Side-chain changes in a minibinder against UPF0102 protein DBY35_02865

The target was UPF0102 protein DBY35_02865, from Bacteroidales.

Target sequence: MAQHNDLGQWGEKVAREYLITRGYTIIEQDTRKGFYELDIIAIKGNRIIFVEVKTRSAGSFDPLEAITPQKINRICAAANSFVIQYQFPHEVQFDIIAIIGSPETGYKIEHIPDAFVPPLRSYR

Starting binder sequence: DERRELRAAIFSEIAQYFAENGRTSLALEFLRNLTDDDVAALAEAFASGDFDSLVEDLLERLRR

Predicted structure:
Amino acid sequence: MAQHNDLGQWGEKVAREYLITRGYTIIEQDTRKGFYELDIIAIKGNRIIFVEVKTRSAGSFDPLEAITPQKINRICAAANSFVIQYQFPHEVQFDIIAIIGSPETGYKIEHIPDAFVPPLRSYR
Amino acid sequence: DERRELRAAIFSEIAQYFAENGRTSLALEFLRNLTDDDVAALAEAFASGDFDSLVEDLLERLRR
């Protein structure tokens, strides 16, 4: 848990820098009142993008294996609550950023835009 | 509709303003407290080049 958390914190920092250099504007939450299910919240154009960051020290990375339906449901529910609470009018998008590596070994990034959608009940 | 699109554009500009000024943490508090009148004023200020000063005036109102 603690070891995974350290690599994960590094991965989120890498993902934030990646997004900033590509023209995304990062939205920071108050850590005491934030939605902890949401890794990165970003804006670009008419979209608010909720980015799930997955970090592995080695191996290959399959985005579908990296995130469970239960995790998708929690992310989508938190994102919906965030949009309602702050009255964000932007179109919602969900991305995955996969990082394979570490600060010591170097890394590679895969950004999967529009990686999943809310459950059917929310769209019908 | 046009009101939603205007609101989204202004929200994006505000978020960018606070990020560029190293005050990213203030963006959500500022956005949460905007009225429709504030959004319209900010849109006019953006066109006239007074956006930054109006943001600071509105922020001062919220931080009293």

All structures and shifts in binding described here were predicted by computation, and none was checked by experiment.

1. The first candidate carried F11D, in helix 1, and ranked far lower than the starting design. The binder's Phe11 had rested against target Phe88 and Pro89, whereas with aspartate the binder could not be placed reliably. A short, charged side chain was probably a poor substitute for an aromatic ring on this nonpolar surface. The starting design remained the incumbent.

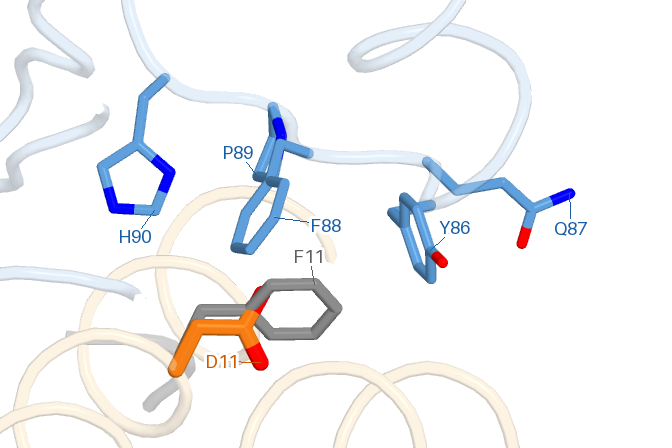
F11D beside target Phe88, Pro89 and His90, with the old side chain in gray, the new one in orange and target residues in blue. Each close-up shows one of several predicted models, with close polar atoms joined by dashes; only those that persist from model to model count as bonds in the text.

2. With S12N, in helix 1, computed binding went up. Serine had hydrogen-bonded to target His90. Asparagine kept that bond, added one to the backbone of target Gly45 and lay against target Ile43, suggesting that the longer amide reached partners the hydroxyl could not. Nearby, binder Phe11 gained contact with target Gln87 and His90, while binder Arg7 and Ala8 gave up some contacts. This candidate became the incumbent.

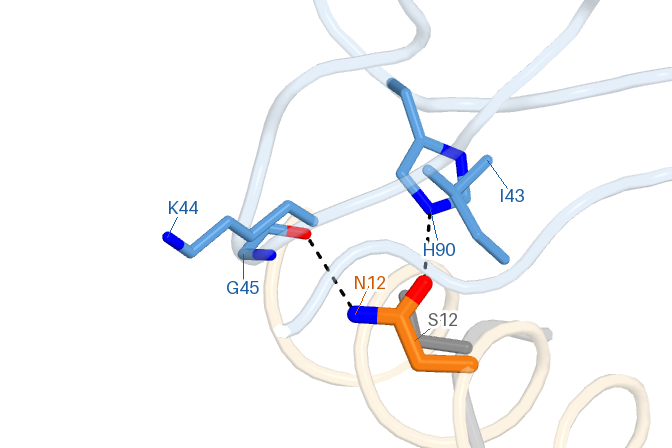
S12N with target Ile43, Gly45 and His90.

3. R4K in helix 1 and R32D in helix 2 were together predicted to be harmless but no help. Lys4 still touched target Pro89, without arginine's hydrogen bond to its backbone. Asp32 stayed against target Tyr86, though a backbone hydrogen bond to target Gln87 disappeared. Neither arginine seemed essential, and the incumbent stood.

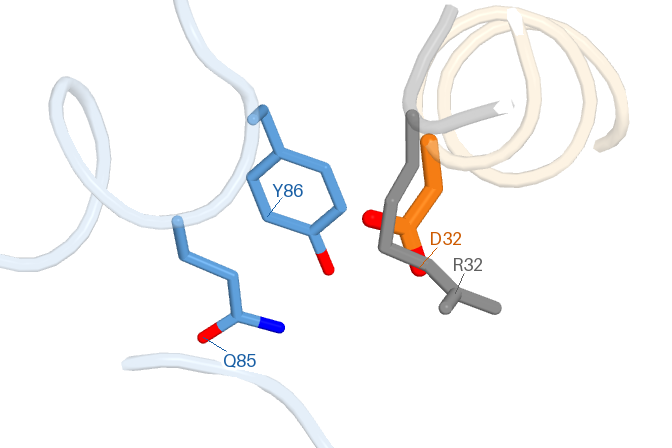
R32D next to target Gln85 and Tyr86.

4. Pairing A8I in helix 1 with L28P in helix 2 gave a candidate that was inferior by the score and was dropped. Ile8 reached target Asn46 and Pro89 as well as His90, but Pro28 lost leucine's contacts with target Gln29 and Phe88. Proline also lacks the backbone NH that helps hold a helix together, making it the likelier culprit, although the pair did not separate the effects.

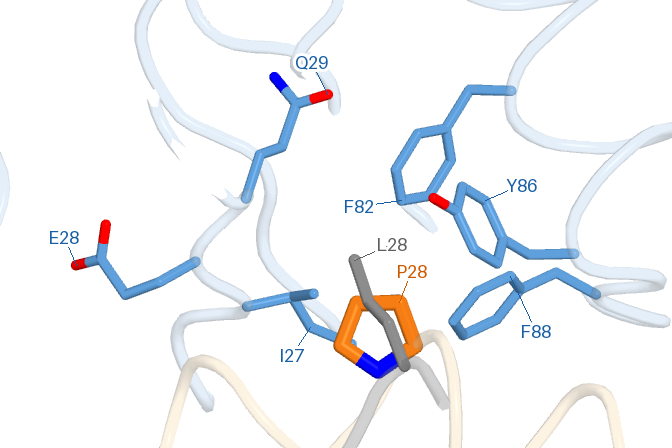
L28P among target Ile27, Gln29, Phe82, Tyr86 and Phe88.

5. A8Q and N12H, both in helix 1, were expected to reduce affinity sharply. The incumbent's Ala8 and Asn12 both met target His90, with Asn12 also bonding to the target's Gly45 backbone. The candidate yielded no trustworthy complex and was set aside. Two larger polar groups may have crowded this spot, but neither could be blamed individually.

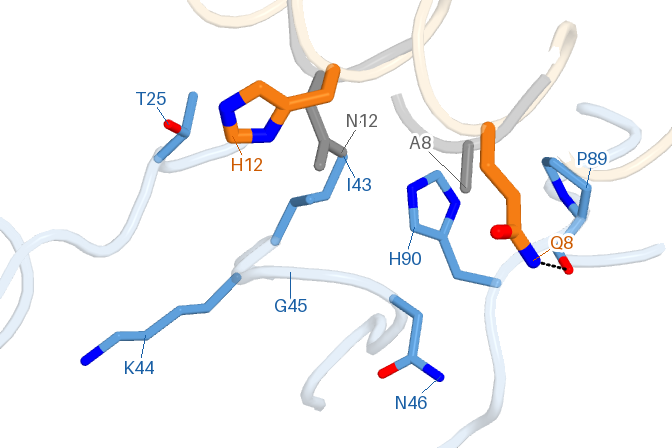
A8Q and N12H near target Ile43, Gly45, Asn46 and His90.

6. The helix 1 changes R4Y and E5I ranked far lower and were not kept. Binder Arg4 had lain against target Pro89 and hydrogen-bonded to its backbone, while Glu5 had no lasting partner on the target. No dependable binding arrangement emerged. Losing that bond had been tolerated in candidate 3, so tyrosine's bulk or the replacement of glutamate with a greasy residue seemed a likelier cause.

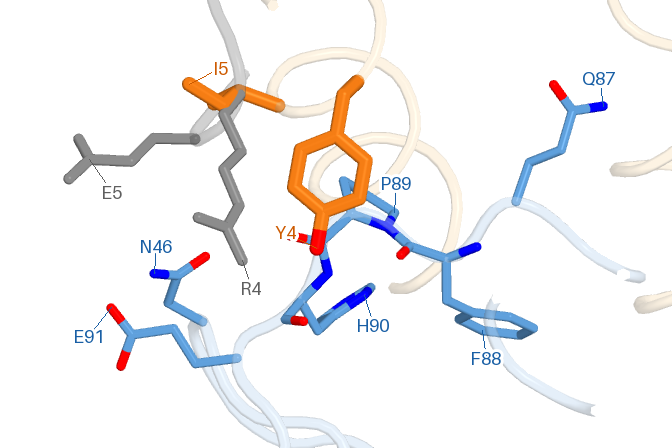
R4Y and E5I, overlaid on the earlier design's pose, near target Asn46, Pro89, His90 and Glu91.

7. E5R with R7Y, again in helix 1, left computed binding about level. Arg5 only grazed target Asn46, and Tyr7 leaned on target Pro89 as arginine had. Both an aromatic ring and arginine's hydrocarbon stem can cover a proline, which may explain the tolerance. The incumbent was retained.

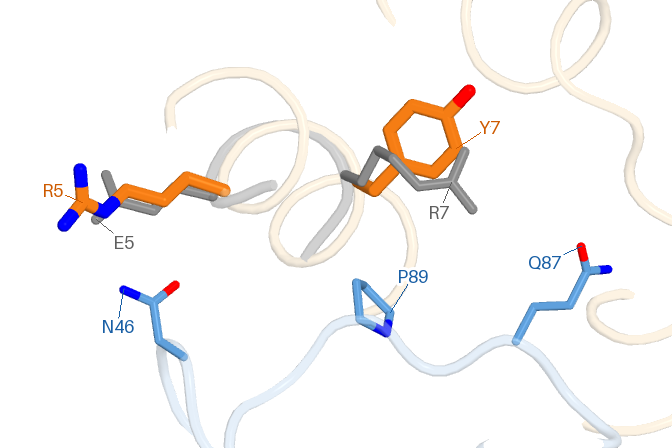
E5R and R7Y with target Asn46, Gln87 and Pro89.

8. L28E, in helix 2, was predicted to be very harmful. Leucine had nestled among target Ile27, Gln29, Phe82, Tyr86 and Phe88, and with glutamate the binder's position became uncertain. Burying a carboxylate strips away its water, a cost this largely hydrophobic patch probably could not repay. Leucine stayed.

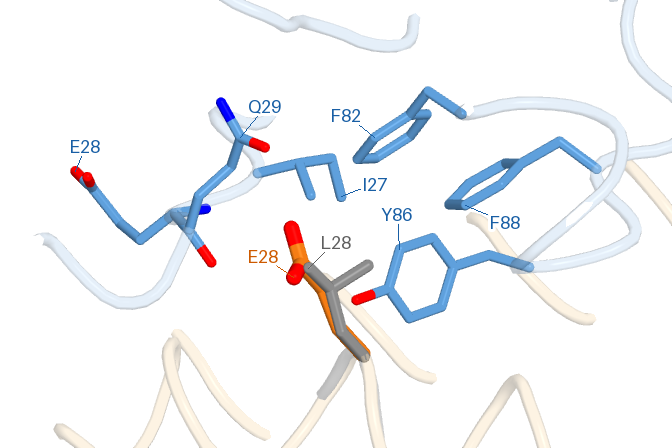
L28E, overlaid on the earlier design's pose, among target Ile27, Phe82, Tyr86 and Phe88.

9. Computed binding went down steeply with E5D and N12T in helix 1, and the incumbent held. Position 5 had no persistent target contact before or after. Thr12 kept the contact with target Ile43 and the hydrogen bond to His90, but missed the Gly45 backbone, and binder Phe11 lost touch with target Gln87. The missing bond may have mattered, although aspartate's poor fit to helices could also have contributed.

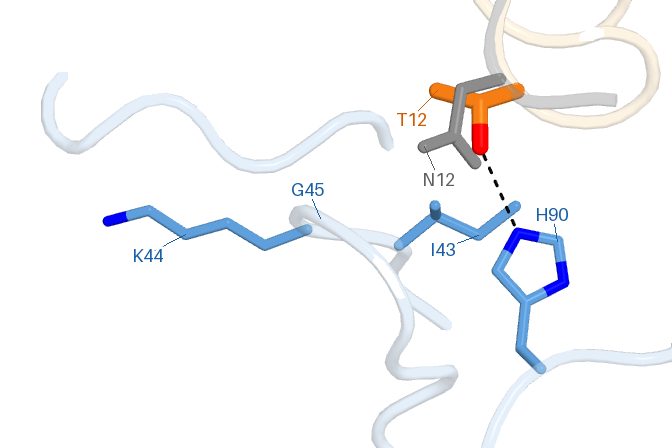
N12T beside target Ile43, Gly45 and His90.

10. A candidate combining A8I in helix 1 with R32K in helix 2 ranked higher and became the incumbent. Where alanine had touched only target His90, isoleucine also covered Asn46 and Pro89. Lys32 reproduced arginine's contacts with target Tyr86 and Gln87. Fuller packing at position 8 was thus the plausible, though unisolated, source of the gain, which cast more suspicion on the proline in candidate 4.

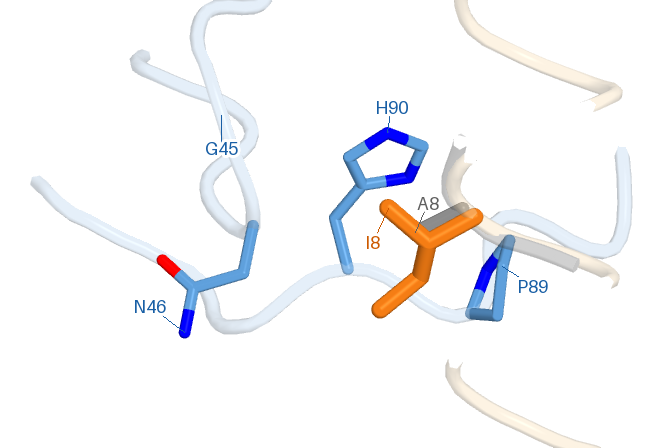
A8I with target Asn46, Pro89 and His90.

11. L28P in helix 2, together with F51L in helix 4, was far inferior by the score. Pro28 retained target Ile27 and Tyr86 but lost Phe82 and Phe88, and a new hydrogen bond from binder Gln16 to target Thr25 evidently did not compensate. Position 51 had no stable target contact, so any effect there presumably came through the binder's fold. Neither change was carried forward.

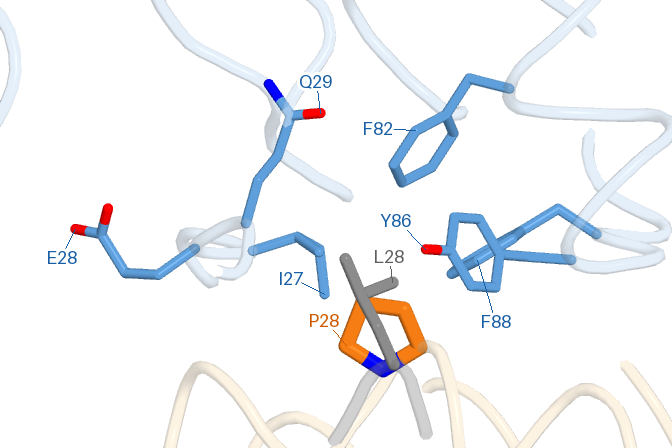
L28P facing target Ile27, Phe82, Tyr86 and Phe88.

12. A9F in helix 1 and A27I in helix 2 were expected to enhance affinity, and both entered the incumbent. The binder's new Ile27 packed against the target's Ile27, a hydrophobic contact that alanine had not made. Position 9 formed no lasting target contact as either residue. The contacts pointed to A27I, but a contribution from A9F could not be excluded.

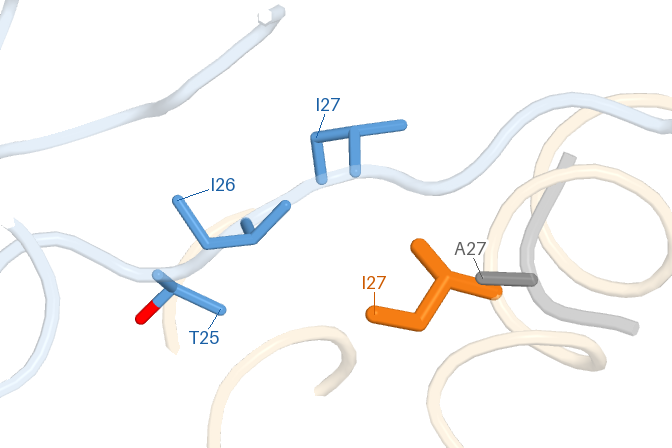
The binder's A27I beside target Thr25, Ile26 and Ile27.

13. D57E, in helix 4, was predicted to be neutral and was not adopted. Neither aspartate nor glutamate engaged the target consistently, and lengthening a side chain while keeping its charge probably altered little at the interface.

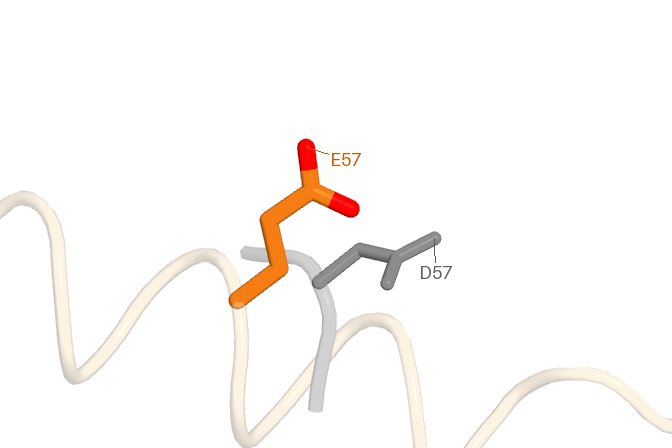
D57E, with no target residue near enough to draw.

14. The helix 2 pair L28E and L31Y ranked far below the incumbent and was discarded. Of leucine's target partners, Glu28 kept only Tyr86. Tyr31 merely brushed target Tyr86, Gln87 and Phe88, whereas Leu31 had packed against Phe88. Binder Arg7, Phe11 and Ile27 also lost contacts. Glutamate alone had been very harmful by the score in candidate 8, so tyrosine's share remained unclear.

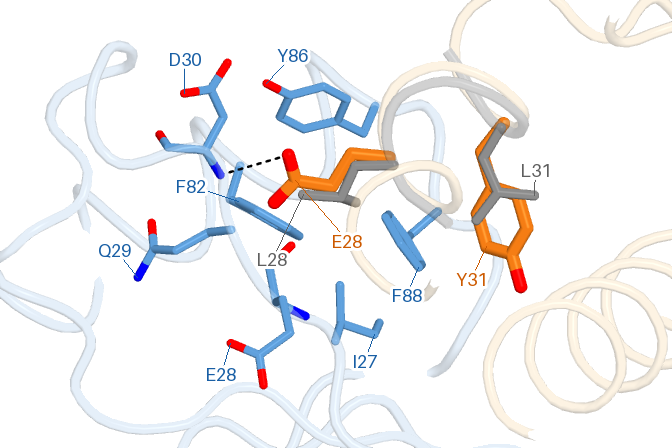
L28E and L31Y near target Ile27, Phe82, Tyr86 and Phe88.

15. After F11W, in helix 1, computed binding was essentially unchanged. Tryptophan preserved phenylalanine's packing along target Gln87 through His90 and added a hydrogen bond to the target's Tyr86 backbone. Set beside F11D, this suggested that aromatic coverage was what counted, and that the extra bond may only have replaced one to water. The incumbent kept Phe11.

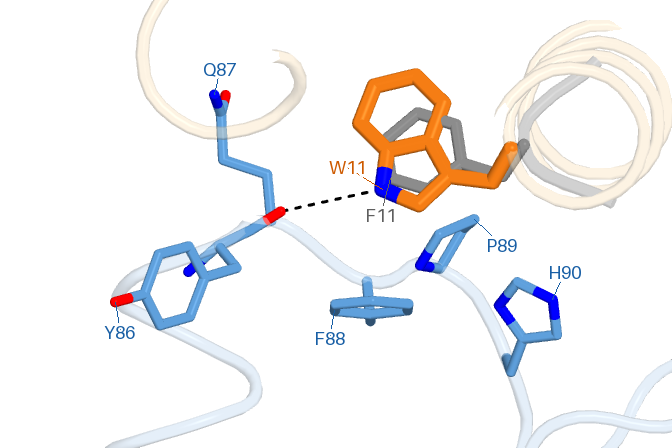
F11W alongside target Tyr86, Gln87, Phe88, Pro89 and His90.

16. A15Q in helix 1 plus I27V in helix 2 was expected to reduce affinity greatly. Ala15 had lightly touched target Thr25, Ile27 and Ile43, while glutamine lay against Thr25 and hydrogen-bonded to the target's Ile26 backbone. The shorter Val27 lost hold of target Ile27. Lost packing or crowding by glutamine may have hurt, but with binder Leu31 and Lys32 also gaining backbone hydrogen bonds to target Gln87, the contacts did not fully explain so large a drop. Both changes were rejected.

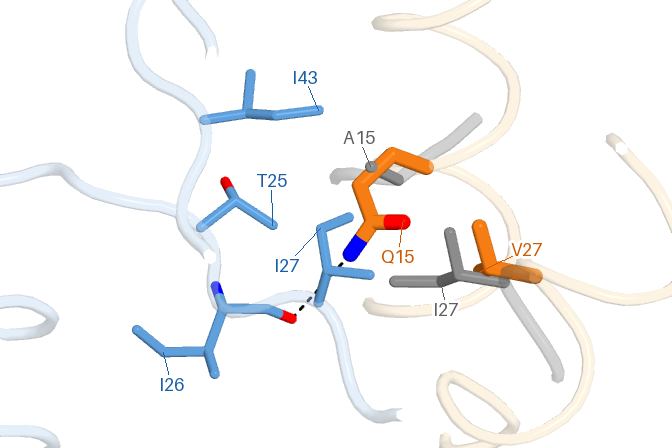
A15Q and I27V with target Thr25, Ile26, Ile27 and Ile43.

The best design overall was candidate 12, which carried A8I, A9F, S12N, A27I and R32K. It ranked far higher than the starting design, and its interface was predicted with confidence.

Final binder sequence: DERRELRIFIFNEIAQYFAENGRTSLILEFLKNLTDDDVAALAEAFASGDFDSLVEDLLERLRR

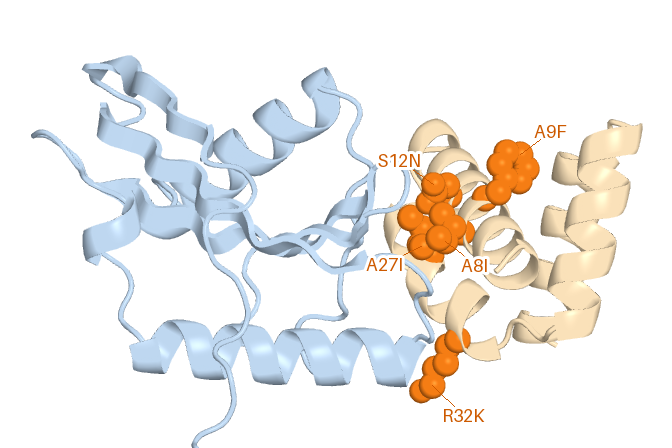
The final complex, with the target in pale blue, the binder in pale orange and side chains that differ from the start as orange spheres.

Against this target, the predictions favored hydrophobic packing from two helices, supported by a well-placed amide. In helix 1, they favored an aromatic ring at position 11 over target Phe88 and Pro89, and asparagine at 12 bridging the target's Gly45 backbone and His90. In helix 2, they favored leucine at 28 against target Ile27, Phe82, Tyr86 and Phe88, with binder Leu31 alongside. Isoleucine at 8, against target Asn46, Pro89 and His90, and at 27, against target Ile27, also appeared useful, though each arrived with another change. Binder positions 7 and 32 tolerated quite different side chains.

The predictions disfavored a negative charge at binder position 11 or 28. On the less direct evidence of paired changes, they also argued against proline at 28, threonine or histidine at 12, glutamine at 8, and the combinations R4Y with E5I and A15Q with I27V.